Target, an N-acetyltransferase from a Bacteroidota bacterium: MKRQTLNLSRLADQSNTFKLPKGWKIIQPKSSEEWELYYGLRYEILRKPWNQDKKTTKDEWENKSVHFLLLNEANEAVATGRLQLNTPTLGQIRSMAVHHDHQGKGIGSFMINTLEKEALQRGMKTLELDAREPALPFYLKNNYSVVADSYLLFGIIKHFKMKKDF

Starting design, an 82-residue helical minibinder: SIARALRRAERLARRRGNPVARLLARMIRDYYERHGARSAETRERARLAIRWLRNALEAGASAWALALGQDDPELDRLMRRQ

Predicted structure:
């Protein structure tokens, strides 16, 4: 039984060649304005399309996570990523969001690399995540491997547990 | 009907140029064709998945938003309440 696989190379982008444009910056949010931008983008990308309340954007792991926000030269939110600190040696990538206008430009891989650098600096041995099936090519290109099935959204949409050992 | 709703979601995904939405619609179609009319449960799963995909596309969801639903167990619970 064969299904046509869409070419997701646009999502994977040319990750190894992306350079942060002049005036852009990667930060950990500190000010209330920076946190508003961070959670605002996370909401816009990960919750609003499904008519979910803004409050569903956060969970109980927010204060046990490291958060990264990519800003352009006009201080507009471009991307988010979260490194959840599951154990001293195991981190989890969560809440990846890229603004609609910035897809296909290597930003997703830049964000993954940012989270990986933070995990390595903290002495973590492994990063894990749950990948929806269409995102597999992106994470495979970033050297993650499938280690197990994960949940089925609505009983239909496959997700896979993936990891990268350092 | 579910089949009509699915065709509409597929057309919308094409019009938006959203390759992840097209793949997700195909996954839902494969499920429906394999299981779809046999029980109320499989029809309801397909209905929920179609509603999820159409709502996202109508709200302008990007391919990234659809591909990177990493908080989805909570999303699944919230969608069932609506």

In the starting model, binder helices 2 and 3 lay against a largely hydrophobic surface formed by target W50, P134, F154, I156 and I157. Helix 4 reached toward target F138, while the following loop and helix 5 brought acidic side chains to target R94 and R132. All structures and outcomes here were computed from predictions of the interface, not measured.

## Candidate 1: M27Q

Carrying M27Q, the binder was predicted to bind better than the starting design. On helix 2, the methionine had rested against target E133 and I157; glutamine instead hydrogen-bonded to E133. An amide is probably a better neighbor for that carboxylate than a nonpolar chain. This candidate became the running best.

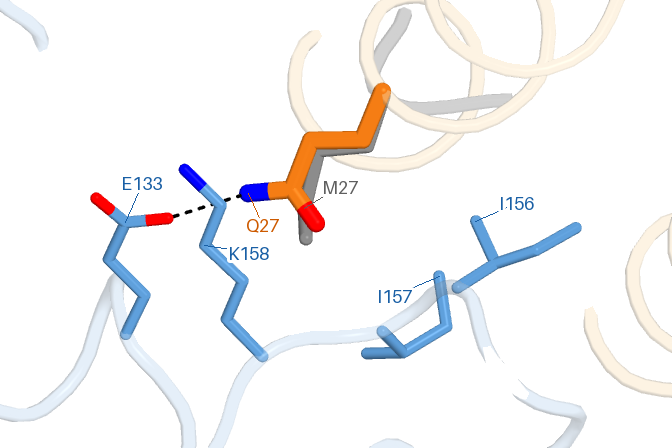
M27Q, with the old side chain in gray, the new one in orange, and target E133, I156, I157 and K158 in blue. These views use one predicted model apiece and draw its polar contacts as dashes; a bond that most other predictions lack is treated as absent in the text.

## Candidate 2: Y31L and Q70G

The sequence containing Y31L and Q70G bound more loosely in the model and was dropped. Leucine on helix 2 still met target I156, as the tyrosine had. In the loop, glycine gave up the glutamine's contact with target M96 and its hydrogen bond to Y139, gaining a backbone bond to target R132. The missing side chain and a floppier loop seem the likelier cause, though neither substitution was tested alone.

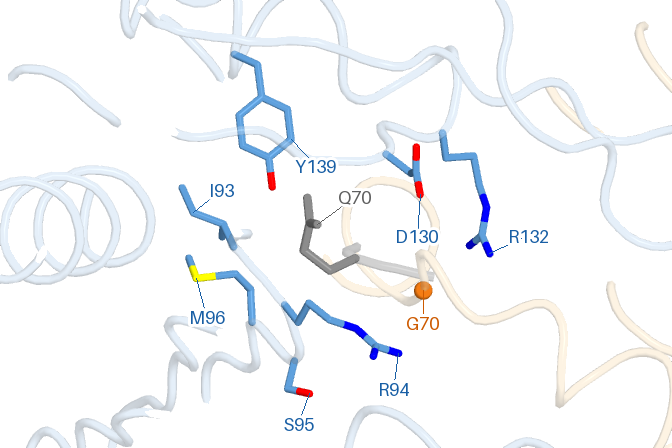
Q70G among target R94, S95, M96, R132 and Y139.

## Candidate 3: P19T and S62A

With P19T and S62A, the result was a far looser predicted binder than the running best. Binder position 19, on helix 2, had little to do with the target as either residue. The loop serine, however, had hydrogen-bonded to target Q103, which alanine only grazed, and the whole pose shifted. The serine may have helped to hold the binder in register.

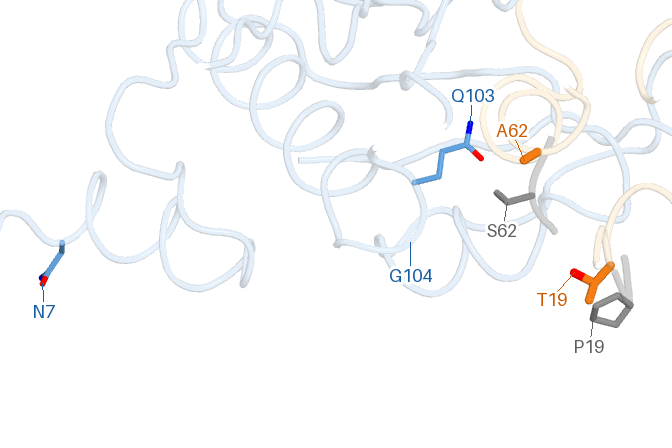
S62A and P19T with target N7, Q103 and G104.

## Candidate 4: R45N and P73Y

Once R45N and P73Y were made, predicted recognition of the target improved. The helix 3 arginine had lain along target F154, G155 and I156; the shorter asparagine still touched F154 and I156 and added a hydrogen bond to the F154 backbone. On helix 5, tyrosine kept the proline's contact with target Y151 and added a backbone hydrogen bond to it, perhaps because it has the amide hydrogen that proline lacks. Either bond could have contributed, and both substitutions were carried forward.

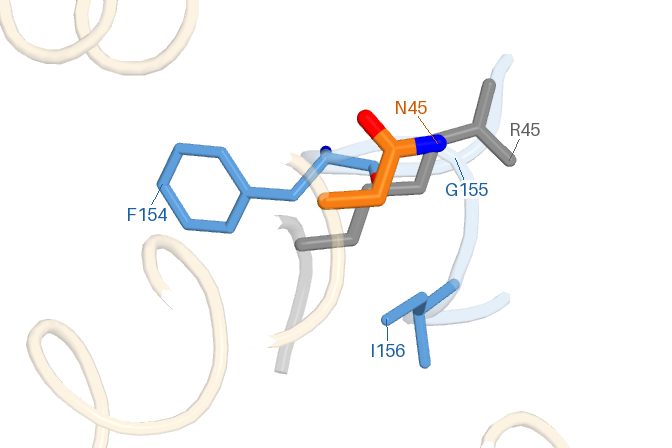
R45N beside target F154, G155 and I156.

## Candidate 5: A56S and D76E

Computed against the running best, A56S with D76E was strongly negative for binding. Binder position 56, on helix 3, only brushed target W50 before and after. On helix 5, glutamate preserved the aspartate's interactions with target L153 and F154 and added a hydrogen bond to Y151. Elsewhere, binder D71 lost a salt bridge to target R82. That may have mattered, but the local contacts did not explain so large a drop.

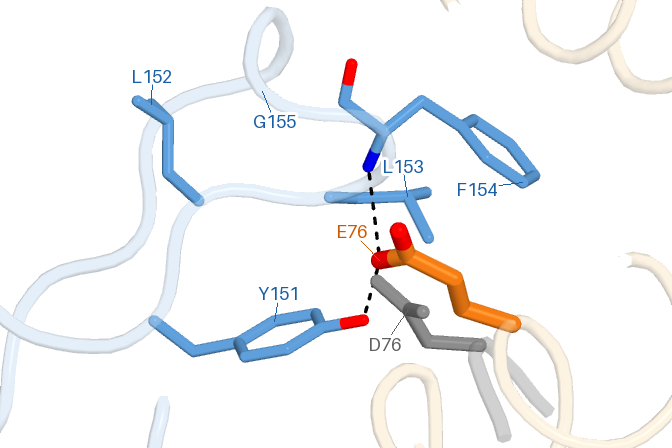
D76E alongside target Y151 through G155.

## Candidate 6: L75I and D76E

L75I and D76E in the binder were expected to lower affinity sharply. Both helix 5 positions kept their partners: target W50 for residue 75, and target L153 and F154 for residue 76. Binder N55, meanwhile, lost its hold on target P49 and W50. A β-branched isoleucine may sit poorly in this helix, but the contacts offered no clear cause.

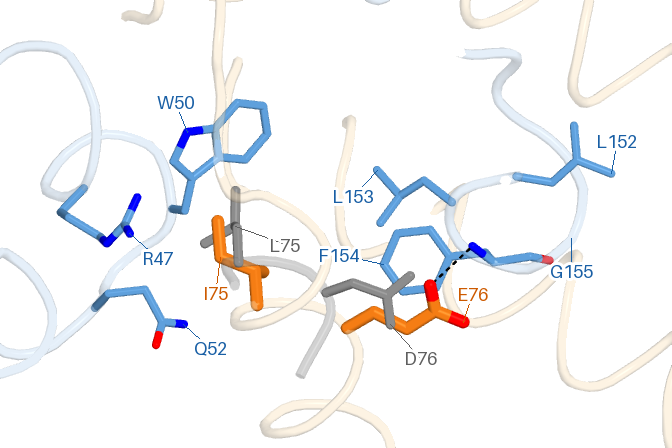
L75I and D76E with target R47, W50, Q52, L153 and F154.

## Candidate 7: A46L and M79F

With A46L and M79F, the binder was modelled as binding worse than the running best. Both larger residues made more contact: leucine on helix 3 settled against target I156, which alanine had hardly reached, and phenylalanine on helix 5 added target Q52 to the methionine's W50 and F154. Yet binder N45, N55 and D71 each lost a hydrogen bond to the target backbone. The extra bulk may have pushed those polar groups out of alignment.

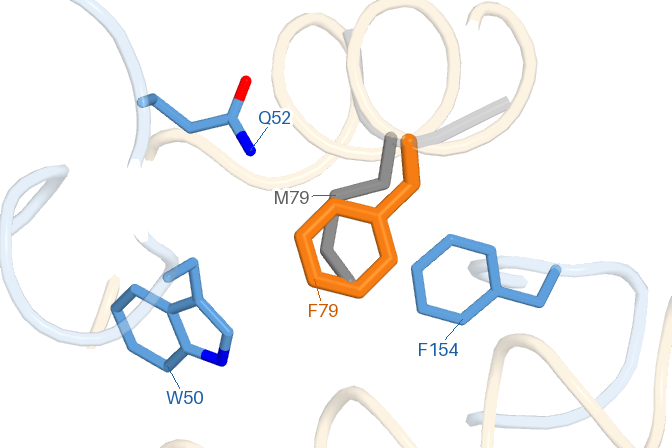
M79F near target W50, Q52 and F154.

## Candidate 8: L24Y and L68H

The sequence containing L24Y and L68H was predicted to bind more tightly. On helix 2, tyrosine spanned target P134 and I157, where leucine had reached only I157. On helix 4, histidine stayed against target A135 and F138 but left Y139, which regained its hydrogen bond with binder Q70. Aromatic rings pack well against proline, and histidine may have given the glutamine better access, so either could have helped. Both joined the running best.

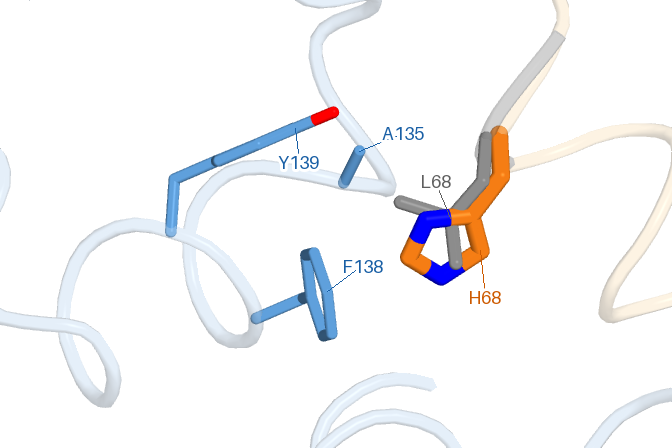
L68H with target A135, F138 and Y139.

## Candidate 9: N55L and W64A

N55L and W64A gave a binder predicted to be about as tight as the running best, and they were not kept. Leucine on helix 3 retained contact with target W50 but lost the asparagine's hydrogen bond to the P49 backbone. Alanine on helix 4 abandoned the tryptophan's contacts with target V98, Q103 and G104. These interactions apparently contributed little, unless a gain from one substitution masked a loss from the other.

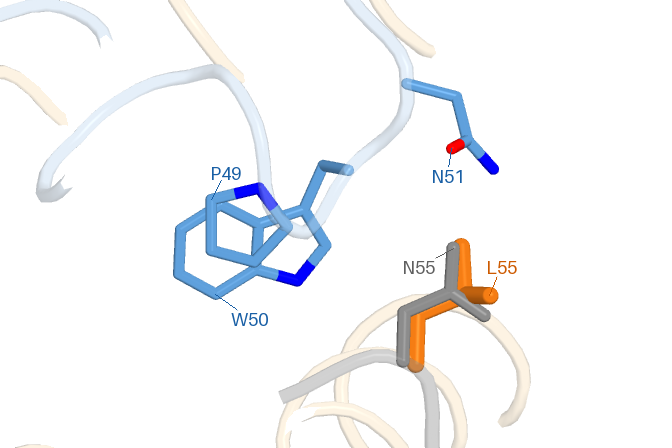
N55L beside target P49, W50 and N51.

## Candidate 10: P19A and D76E

With P19A and D76E made, modelled recognition was essentially unaltered, and the running best stood. Alanine on helix 2 just reached target L6, where proline had no stable partner, and glutamate again added a hydrogen bond to target Y151. D76E could therefore be tolerated. This points toward A56S and L75I as the trouble in candidates 5 and 6, although the background sequence had since changed.

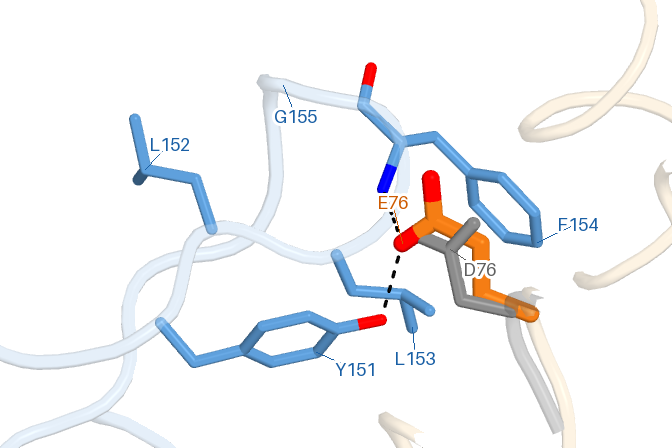
D76E with target Y151, L153 and F154.

## Candidate 11: Y24E and A67V

The computed effect of Y24E with A67V was strongly negative for binding. Glutamate formed a salt bridge with target R132 and still touched P134, but lost the tyrosine's contact with I157. Valine on helix 4 extended the alanine's contact with target P134 to L11 and A135. A charge in a mostly nonpolar patch may have cost more than the salt bridge repaid, or the valine may have crowded a close-fitting helix.

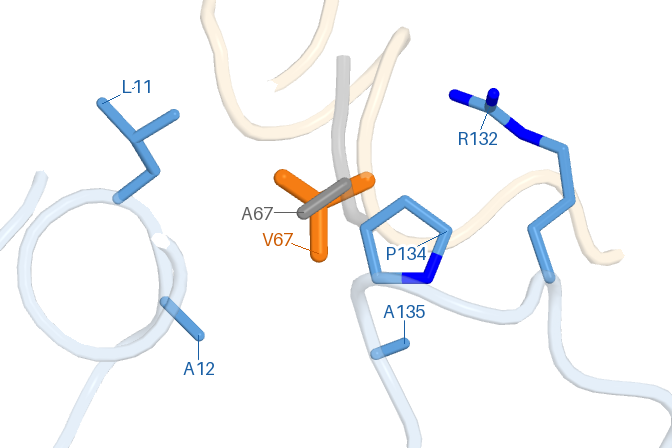
A67V among target L11, A12, R132, P134 and A135.

## Candidate 12: N45S and W52V

N45S and W52V, both on helix 3, were expected to lower affinity greatly. The tryptophan had bridged target W50, L153, F154 and I157; valine reached only W50 and F154, and the backbone hydrogen bond to W50 disappeared. Serine lost the asparagine's bond to the target F154 backbone. Together, the smaller side chains probably hollowed out the hydrophobic center and loosened its edge.

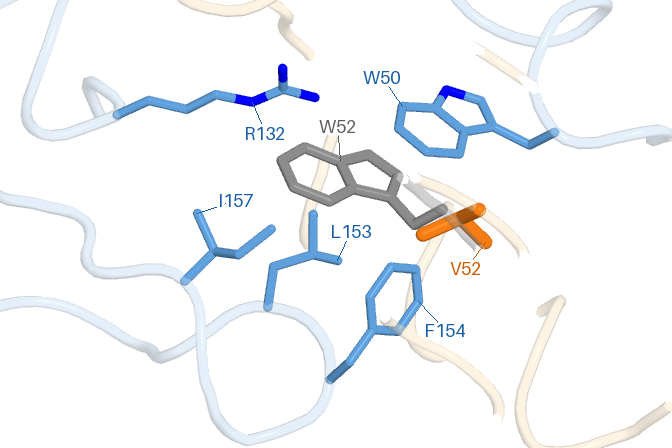
W52V with target W50, R132, L153, F154 and I157.

## Candidate 13: A67G and D76S

Carrying A67G and D76S, the binder was predicted to bind worse than the running best. Glycine only skimmed target P134, against which alanine had sat, and it may also have destabilized helix 4. Serine stayed beside target F154 but lost the aspartate's hydrogen bond to that backbone and its contact with L153. Binder Q70 also lost its hydrogen bonds to target S95, M96 and Y139, suggesting that the effect spread into the loop.

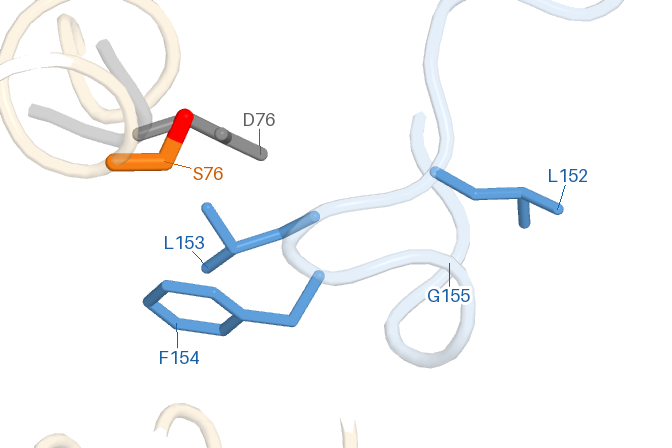
D76S alongside target L152 through G155.

## Candidate 14: L48A and Y73W

The sequence containing L48A and Y73W bound far more loosely in the prediction. Alanine on helix 3 still touched target F154, though with less surface to offer than leucine. Tryptophan scarcely met target Y151 and lost the tyrosine's backbone hydrogen bond, while binder N45 lost its bond to target F154. The grip on this stretch of the target seems to have weakened from both sides.

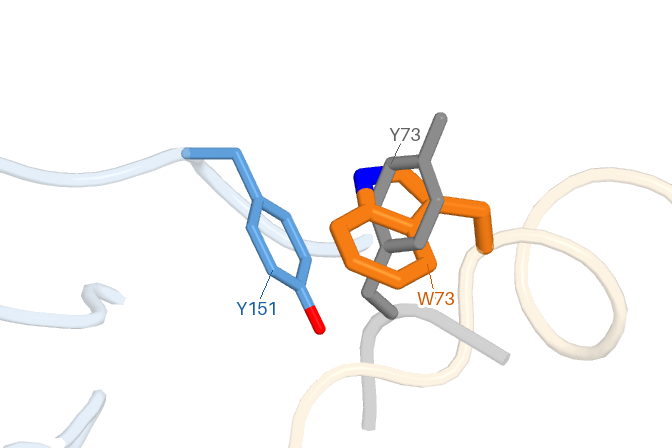
Y73W next to target Y151.

## Candidate 15: I28W and Y31M

I28W and Y31M, both on helix 2, produced a much looser predicted binder than the running best. Tryptophan lay against target I156 and I157, where isoleucine had only grazed I156, and methionine kept the tyrosine's contact with I156. However, binder Q27 lost its hydrogen bond to target E133, and binder W52 came away from target L153. The indole may have acted as a wedge.

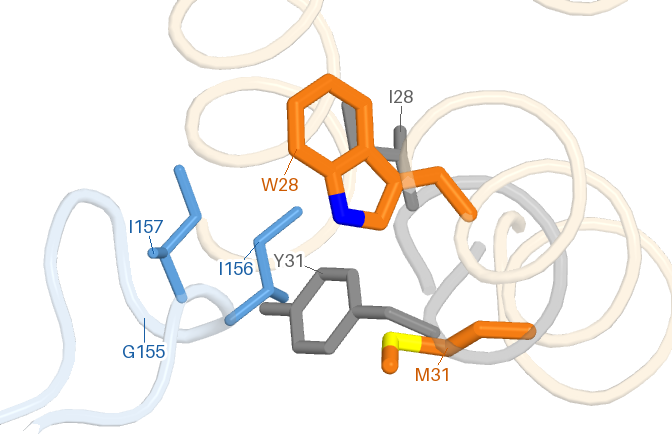
I28W and Y31M with target G155, I156 and I157.

## Candidate 16: L78K and R80E

When L78K and R80E were made on helix 5, predicted recognition deteriorated badly. Leucine had nestled against target R47, Q52 and T56, and arginine had lightly touched target F154 and G155. Neither replacement held a lasting contact. Lysine probably suited the site poorly, trading nonpolar packing for a positive charge near target R47, though the charge reversal at binder position 80 could also have contributed.

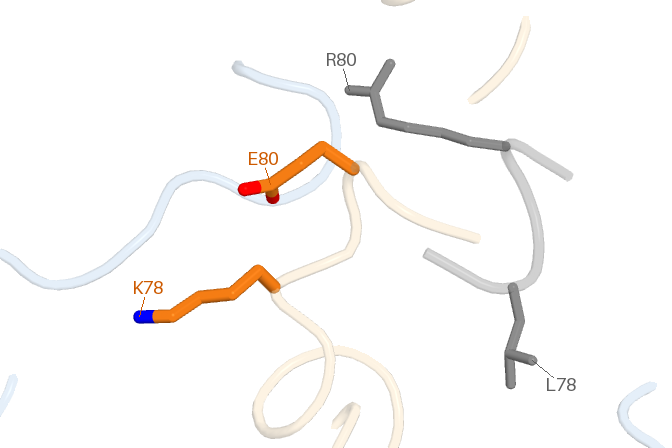
L78K and R80E, with the old binder laid onto the new pose and no target residue close enough to be drawn.

## The final design and what the target favors

Candidate 8 was the best overall. It carried M27Q, R45N, P73Y, L24Y and L68H, and was predicted to bind far better than the start, with a confidently modelled interface.

Final sequence: SIARALRRAERLARRRGNPVARLYARQIRDYYERHGARSAETRENARLAIRWLRNALEAGASAWALAHGQDDYELDRLMRRQ

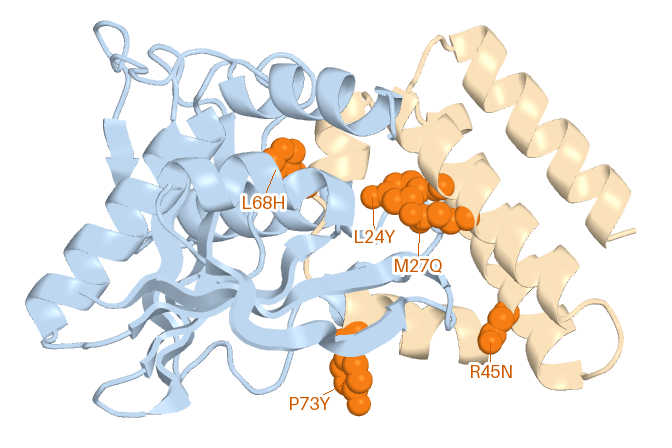
The final complex, with the target in pale blue, the binder in pale orange, and side chains that differ from the start as orange spheres.

The predictions favored a hydrophobic center, with binder W52, L48, L75 and M79 gathered around target W50 and F154. Flanking it, they favored binder Y24 across target P134 and I157, Y73 against target Y151, and L78 beside target R47. On helix 4, the best design had a small alanine at 67 and histidine at 68.

Around that center, the models preferred well-placed polar side chains: binder Q27 for target E133, N45 and an acidic residue at 76 for the target F154 backbone, S62 for target Q103, and Q70 for target S95, M96 and Y139. Binder D71 and D72 paired with target arginines but were never varied. Only M27Q was tested alone, so the other preferences remain inferences from paired substitutions.

The predictions argued against shrinking the central hydrophobic residues, placing charge at binder positions 24 or 78, introducing glycine at 67 or 70, or adding bulk at 28, 46, 67 or 79. Candidates with that extra bulk gained local contacts, yet lost hydrogen bonds elsewhere and were predicted to bind more weakly.